Substitutions in a minibinder against an Escherichia coli 3'-5' exonuclease

The starting design was a 93-residue minibinder that laid its first helix across the target, a 3'-5' exonuclease from Escherichia coli. All structures and binding outcomes described here came from computation, and none was measured.

Target: MNHLMIDTETLGTGPDAAIFAIGAVFFDPFTGKLGKQFEKLIDPEDSERNGGTVNAATAIWWAGQSVEARACLRNAEGTELAAVTEFLAFISRNMHDESPGKALTVWCKGASFDFPILKSAITRTVGEKSIPWCYWDERCARPLIDMA

Starting binder: SSARRRKGIRAAFIAFLLLVVLHFNLRHFSGRPPKILSLDVKEDDSGNYTFTVKAENVDPEAFEAAMERFRRAFEEYLRDRGDDDSDFRRRFR

Structure prediction before any mutation:
Amino acid sequence: MNHLMIDTETLGTGPDAAIFAIGAVFFDPFTGKLGKQFEKLIDPEDSERNGGTVNAATAIWWAGQSVEARACLRNAEGTELAAVTEFLAFISRNMHDESPGKALTVWCKGASFDFPILKSAITRTVGEKSIPWCYWDERCARPLIDMA
Amino acid sequence: SSARRRKGIRAAFIAFLLLVVLHFNLRHFSGRPPKILSLDVKEDDSGNYTFTVKAENVDPEAFEAAMERFRRAFEEYLRDRGDDDSDFRRRFR
Repeated sequence: MNHLMIDTETLGTGPDAAIFAIGAVFFDPFTGKLGKQFEKLIDPEDSERNGGTVNAATAIWWAGQSVEARACLRNAEGTELAAVTEFLAFISRNMHDESPGKALTVWCKGASFDFPILKSAITRTVGEKSIPWCYWDERCARPLIDMA
Repeated sequence: SSARRRKGIRAAFIAFLLLVVLHFNLRHFSGRPPKILSLDVKEDDSGNYTFTVKAENVDPEAFEAAMERFRRAFEEYLRDRGDDDSDFRRRFR
């Protein structure tokens, strides 16, 4: 499988937002089969120390969420570097095992939101050259709906 | 383990996966491109999922086949997560 759906949880809306979760799943868009999945929580204070930004309106929005919804923030631990390293290893392992010689296609809900934020996190931790896809491999799912 | 279940794929995330699958499986019908007007995912208290899709310009057989393939794949995904069998259900509409 060479198609990956990605999601992030953030404390901001800017392209350099601090993150506290990365989620991803490989899938085959032709068959609908789901493949390997990845999930890692990140201490948002560590993400901020690396240069991730916190947006006050986003923080207030999270403060208004249920205790259950905020549990991932309270329990988030570990470094952004470790999470990014594990995420990139997850991609590399799947591409080597399941899609040798194929390009990775990445999907997100909002390309102007998720991709800049994730690429910023990779760049500030392991470096821009570690991003395993090109901008032309990026796909946004939201425009596939005429009415959201 | 008594640990809480790990975060799985959220309902909104599942909706976007289905949307991409439909995009790849639907073709022009009657000379017009397929059009997905809305897609909604609901999870009930028992862990069952309901998908509601409104679409235009789709071949009904191709649409049903794509929905069935996704339903089967999603059921396999939920089974592989290790959720409790007593709460493990999938529905597709």

Near the beginning of that helix, binder R10 formed salt bridges with target D7 and E9. Farther along, binder F13, L17, V20 and F24 covered a largely nonpolar target surface that included M5, V25, F27 and W107, while binder L19 rested on target L144 and I145. Binder N25 hydrogen-bonded to the backbone of target P29 and F30, and binder I36, in the first strand, made a backbone-to-backbone hydrogen bond with target D146. The second helix lay along the target's T31 to Q37 stretch. Each candidate was made from the best design so far, its parent, and compared with it.

1. With F16N, binding to the target was predicted to improve. The phenylalanine, in the first helix, had lain against target K109, A141 and R142; the asparagine touched K109 and M5. The pose shifted, and binder L19 picked up target A141. A small polar side chain may have suited the charged surroundings better than a ring, while letting the helix settle. This candidate became the parent.

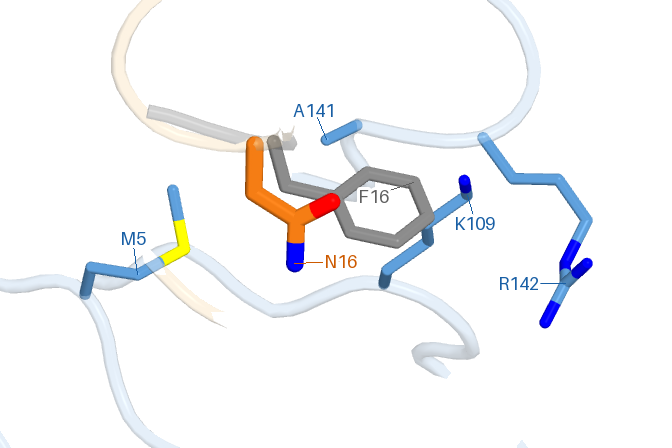
F16N beside target M5, K109, A141 and R142, with the old side chain gray, the new one orange and target residues blue. The close-ups each come from a single predicted structure, whose polar contacts are dashed; the text follows the consensus of the predictions, so the two can differ.

2. For this binder, F24H together with R93Q was computed to be about binding-neutral. Although the pose moved, histidine kept the phenylalanine's contacts with target P29, F30 and W107. Neither residue at 93, the binder's C-terminus, had a steady target contact. The parent was retained.

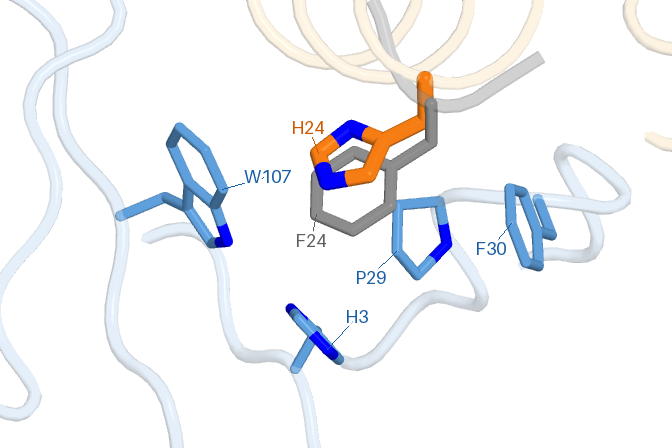
F24H with target H3, P29, F30 and W107.

3. Our calculations indicated that F24H alone was roughly neutral toward complex formation. Histidine again met target P29, F30 and W107, suggesting that a flat ring sufficed at this end of the first helix even when more polar. The substitution was not adopted here.

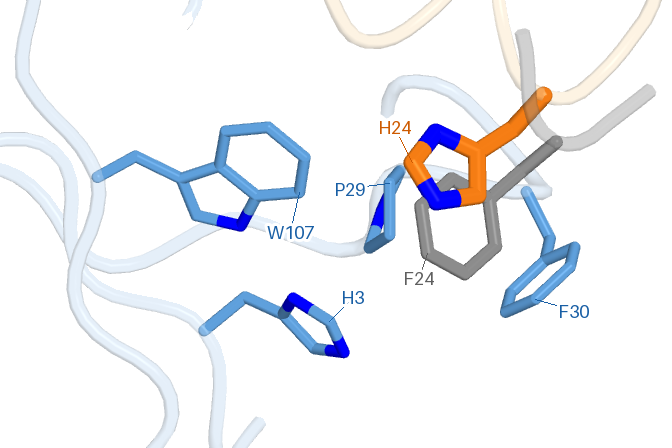
F24H near target P29, F30 and W107.

4. When it came to V20T with R93D, predicted binding got far worse. Threonine touched target F27 and W107 just as valine had, and position 93 still made no lasting contact. Placing a hydroxyl against those aromatic rings could have been costly, but so could the terminal charge reversal, and the two were not separated. Both were dropped.

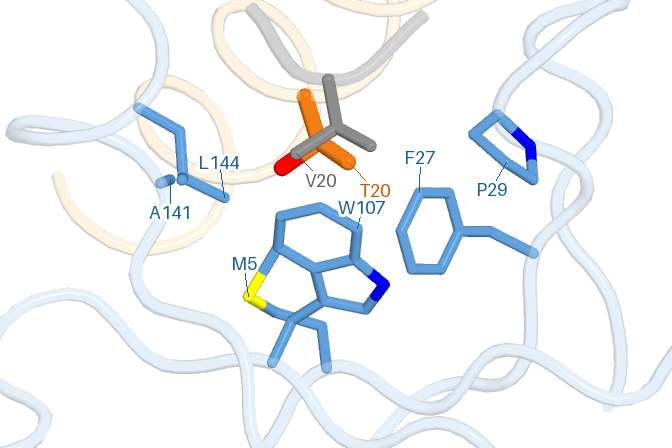
V20T among target M5, F27, P29, W107, A141 and L144.

5. With F13L and F24H engineered in, the binder was expected to be a tighter partner. Leucine, in the first helix, preserved the ring's contacts with target M5, I6, D7, G23 and A24, giving up V25, and the pose shifted. H24 held the same partners as F24. Since F24H alone had been neutral, the gain probably came from the smaller leucine fitting closer to the target's strands. Both substitutions were carried forward.

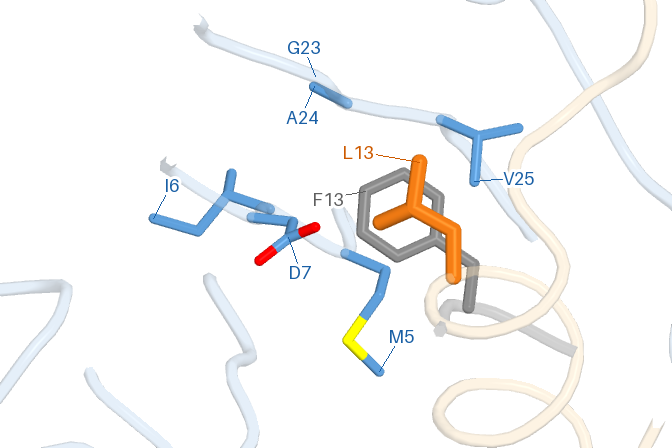
F13L against target M5, I6, D7, G23, A24 and V25.

6. Making L17T and V21I would probably have left binding much as it was. In the first helix, threonine kept target F27 but lost M5 and L34, while isoleucine kept F27 and G32 but lost P29. The thinner contacts did not explain the unchanged outcome, and the parent stayed.

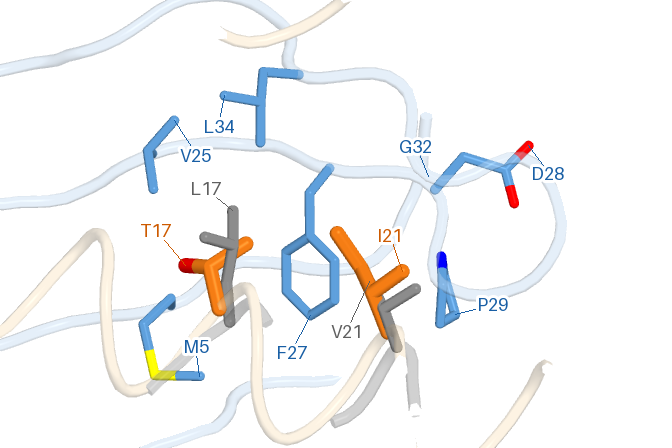
L17T and V21I around target M5, V25, F27, P29, G32 and L34.

7. For this binder, I9R hindered binding in the model. Isoleucine, early in the first helix, had touched target V25 and Q37; arginine instead lay against target E9 and formed a salt bridge with E39. The new ion pair may not have repaid the cost of drawing a charge out of water. It was not kept.

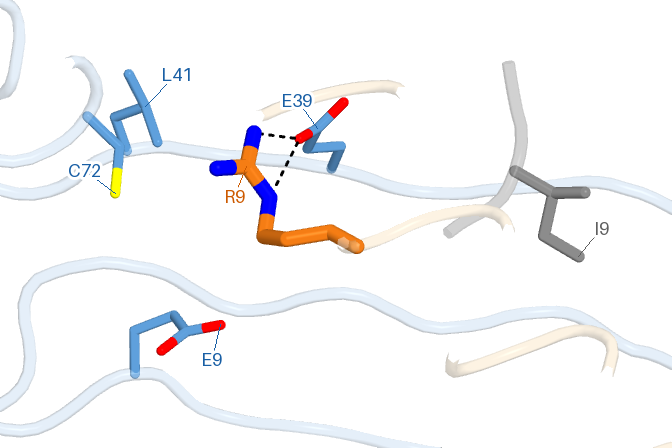
I9R with target E9, E39, L41 and C72, the old binder laid onto the new pose.

8. Our calculations indicated that I9L made little difference to complex formation. Leucine traded target V25 and Q37 for D7, G23 and E39, so an aliphatic side chain here apparently did not depend on particular partners. The parent kept its isoleucine.

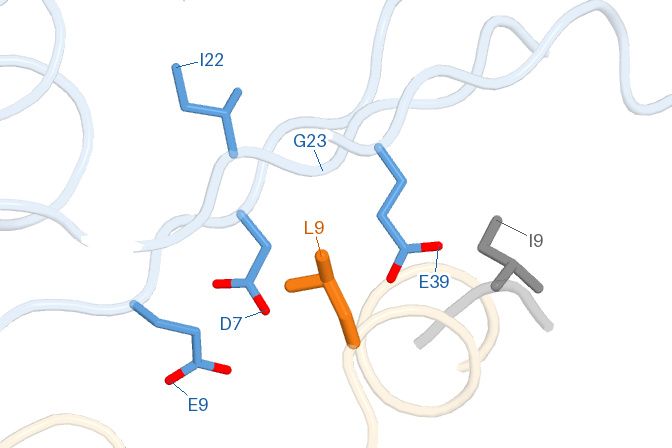
I9L with target D7, E9, I22, G23 and E39, the old binder laid onto the new pose.

9. As for L19F, predicted binding fell sharply. Leucine had reached from the first helix to target A141, L144 and I145, whereas phenylalanine met only I145. The pose shifted, breaking the hydrogen bonds from binder N25 to the target P29 backbone and from binder I36 to target D146. The ring seemed to fit this patch poorly, and it was discarded.

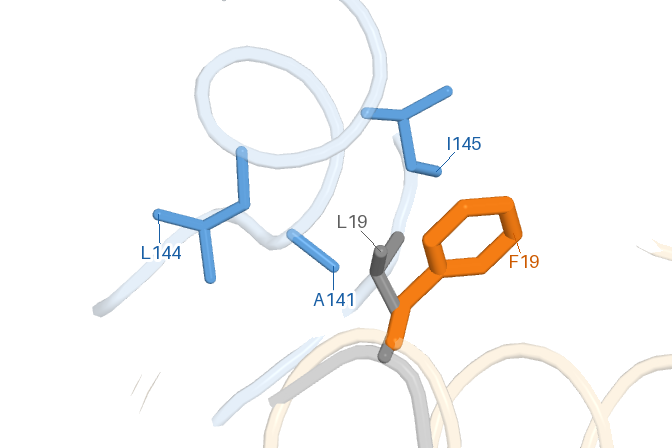
L19F beside target A141, L144 and I145.

10. Built with L19R, the binder was expected to be a looser partner. Arginine lost all of leucine's nonpolar contacts and placed its charge near the like charge of target K109. The pose again moved, the same hydrogen bonds went, and binder K35 no longer rested on target D146. Both replacements suggested that leucine's fit helped position the neighboring strand, and L19 remained.

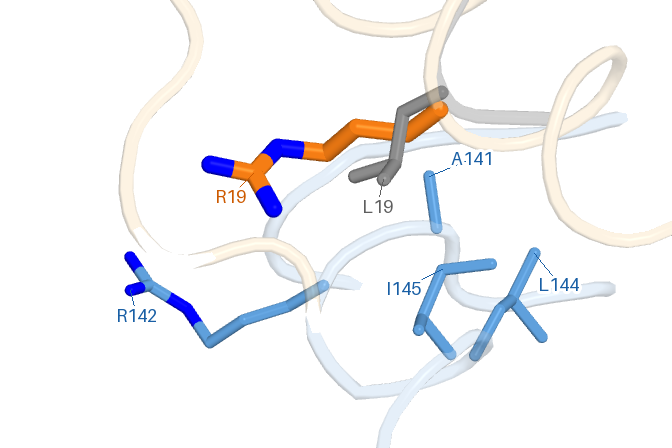
L19R near target A141, R142, L144 and I145.

11. F70D was predicted to compromise binding severely. The phenylalanine, in the second helix, had lain over target G32; with aspartate the complex could not be modelled with confidence, leaving no contacts to compare. A carboxylate may have disrupted a nonpolar contact or the binder's own core. The parent stood.

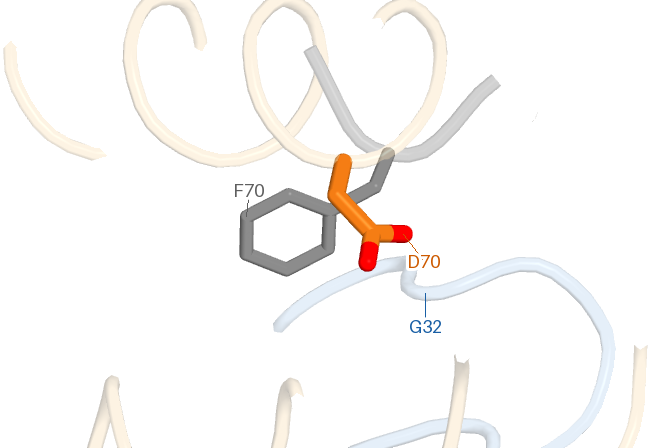
F70D with target G32.

12. For this binder, I9M was computed to be essentially binding-neutral. Methionine reached target E9 and A21 in place of V25 and Q37. Like leucine, it suggested that the position accepted uncharged, greasy side chains of differing shape. It was not carried forward.

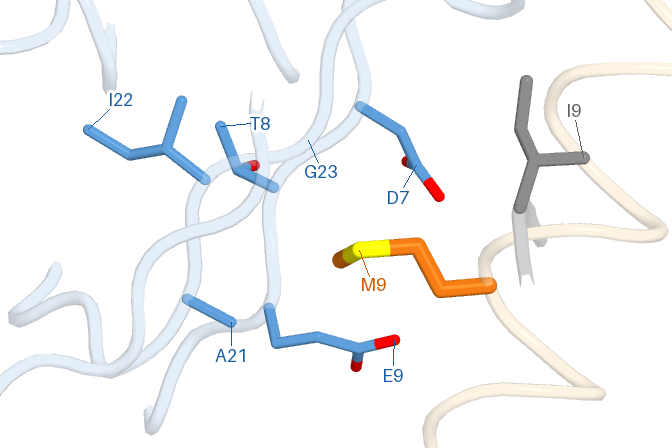
I9M with target D7, T8, E9, A21, I22 and G23, the old binder laid onto the new pose.

13. Our calculations indicated that F74T disfavored complex formation. From the second helix, phenylalanine had pressed against target L34, which threonine only grazed. Binder L17 gained target V25 and binder R69 hydrogen-bonded to the target T31 backbone, but these apparently did not make up for the missing nonpolar bulk. F74 was retained.

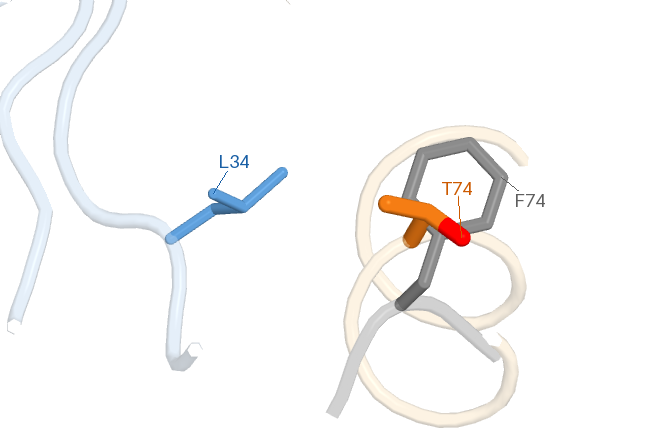
F74T next to target L34.

14. With K35R, modelled binding stayed about where it was. In the first strand, arginine preserved lysine's salt bridge to target D146, though not its close packing there, and binder R6 gained contacts with target E39 and L41. Either positive charge seemed adequate, and the parent was unchanged.

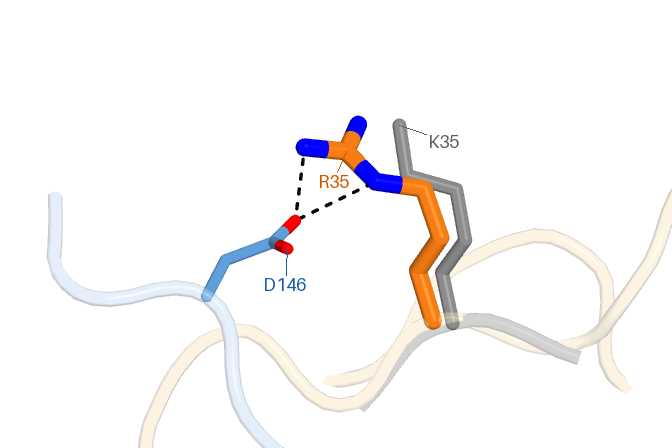
K35R with target D146.

15. Once A12R was engineered in, the binder was predicted to hold the target more tightly. Alanine had made no consistent contact from the first helix, whereas arginine formed salt bridges with target D7 and E9 and hydrogen-bonded to the backbone of T8. Binder R6 also came against target W61 and W62 and made a backbone hydrogen bond with Q65. Unlike arginine at 9, this one reached the acidic patch without displacing a packed side chain, which may explain the difference. The candidate became the parent.

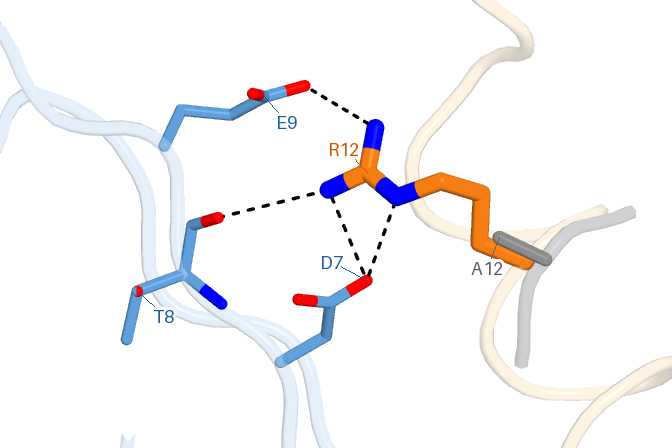
A12R with target D7, T8 and E9.

16. If V20M and R93H had been made, binding would probably have suffered greatly. Valine had sat against target F27 and W107 and R93 had lacked steady contacts, but the candidate yielded no reliable pose. Methionine may have been too long for a site that needed valine's size and nonpolar character, although R93H could not be excluded. Neither was kept.

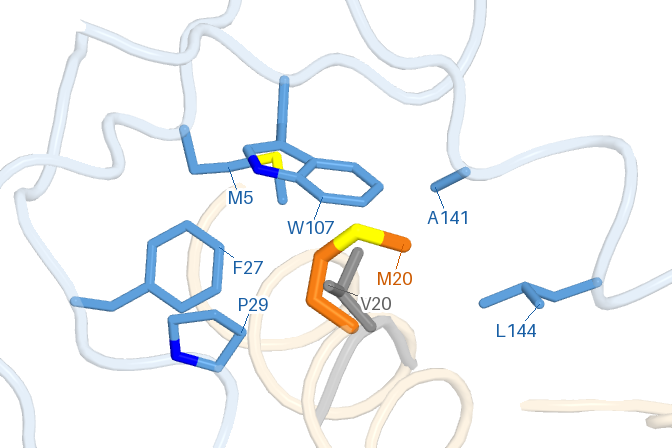
V20M among target M5, F27, P29, W107, A141 and L144.

17. For this binder, R69I was computed to hinder binding. In the second helix, isoleucine packed against target T31, which arginine had only brushed; binder V20 gained target L144, and binder A73 gained target G32. However, binder R6 lost its hydrogen bond with target Q65, and binder N25 lost its bond to the target P29 backbone. Those losses may have outweighed the added packing, and R69 stayed.

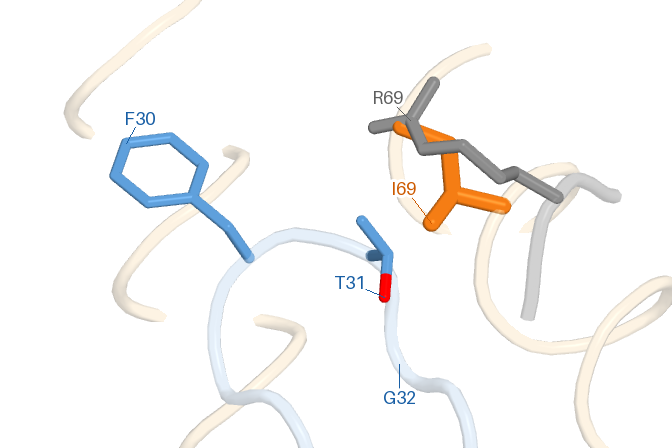
R69I with target F30, T31 and G32.

The best design overall was candidate 15, carrying A12R, F13L, F16N and F24H. It was predicted to bind far better than the start, with a confidently modelled interface.

Final binder: SSARRRKGIRARLIANLLLVVLHHNLRHFSGRPPKILSLDVKEDDSGNYTFTVKAENVDPEAFEAAMERFRRAFEEYLRDRGDDDSDFRRRFR

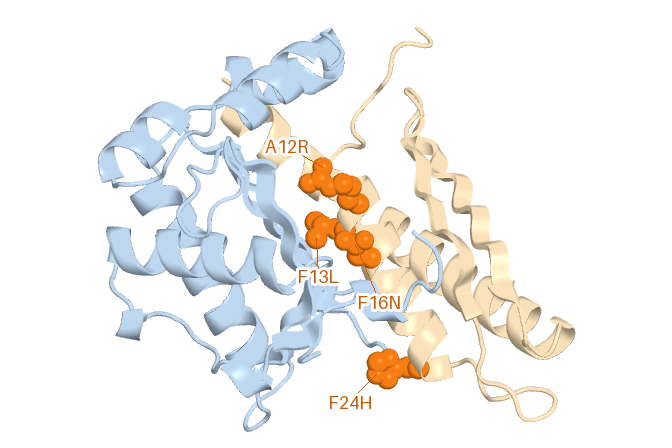
The final complex, with the target pale blue, the binder pale orange and side chains that differ from the start as orange spheres.

For this target, the predictions favored a first helix with positive charge at one end and closely fitted side chains along its length. They favored arginine at binder 12 for target D7 and E9, leucine at 13 against the strands, asparagine at 16 beside target K109, and leucine at 19 on target A141, L144 and I145. Valine at 20, against target F27 and W107, appeared worth keeping, though it was only ever changed alongside position 93. In the second helix, phenylalanines at 70 and 74 were preferred near target G32 and L34. There was latitude for isoleucine, leucine or methionine at 9, either phenylalanine or histidine at 24, and lysine or arginine at 35. The predictions argued against arginine at 9 or 19, a ring at 19, small polar or acidic replacements at 70 and 74, and isoleucine at 69. Loss of the hydrogen bonds from binder N25 and I36 to the target backbone accompanied poorer predicted binding, so these appeared worth preserving too.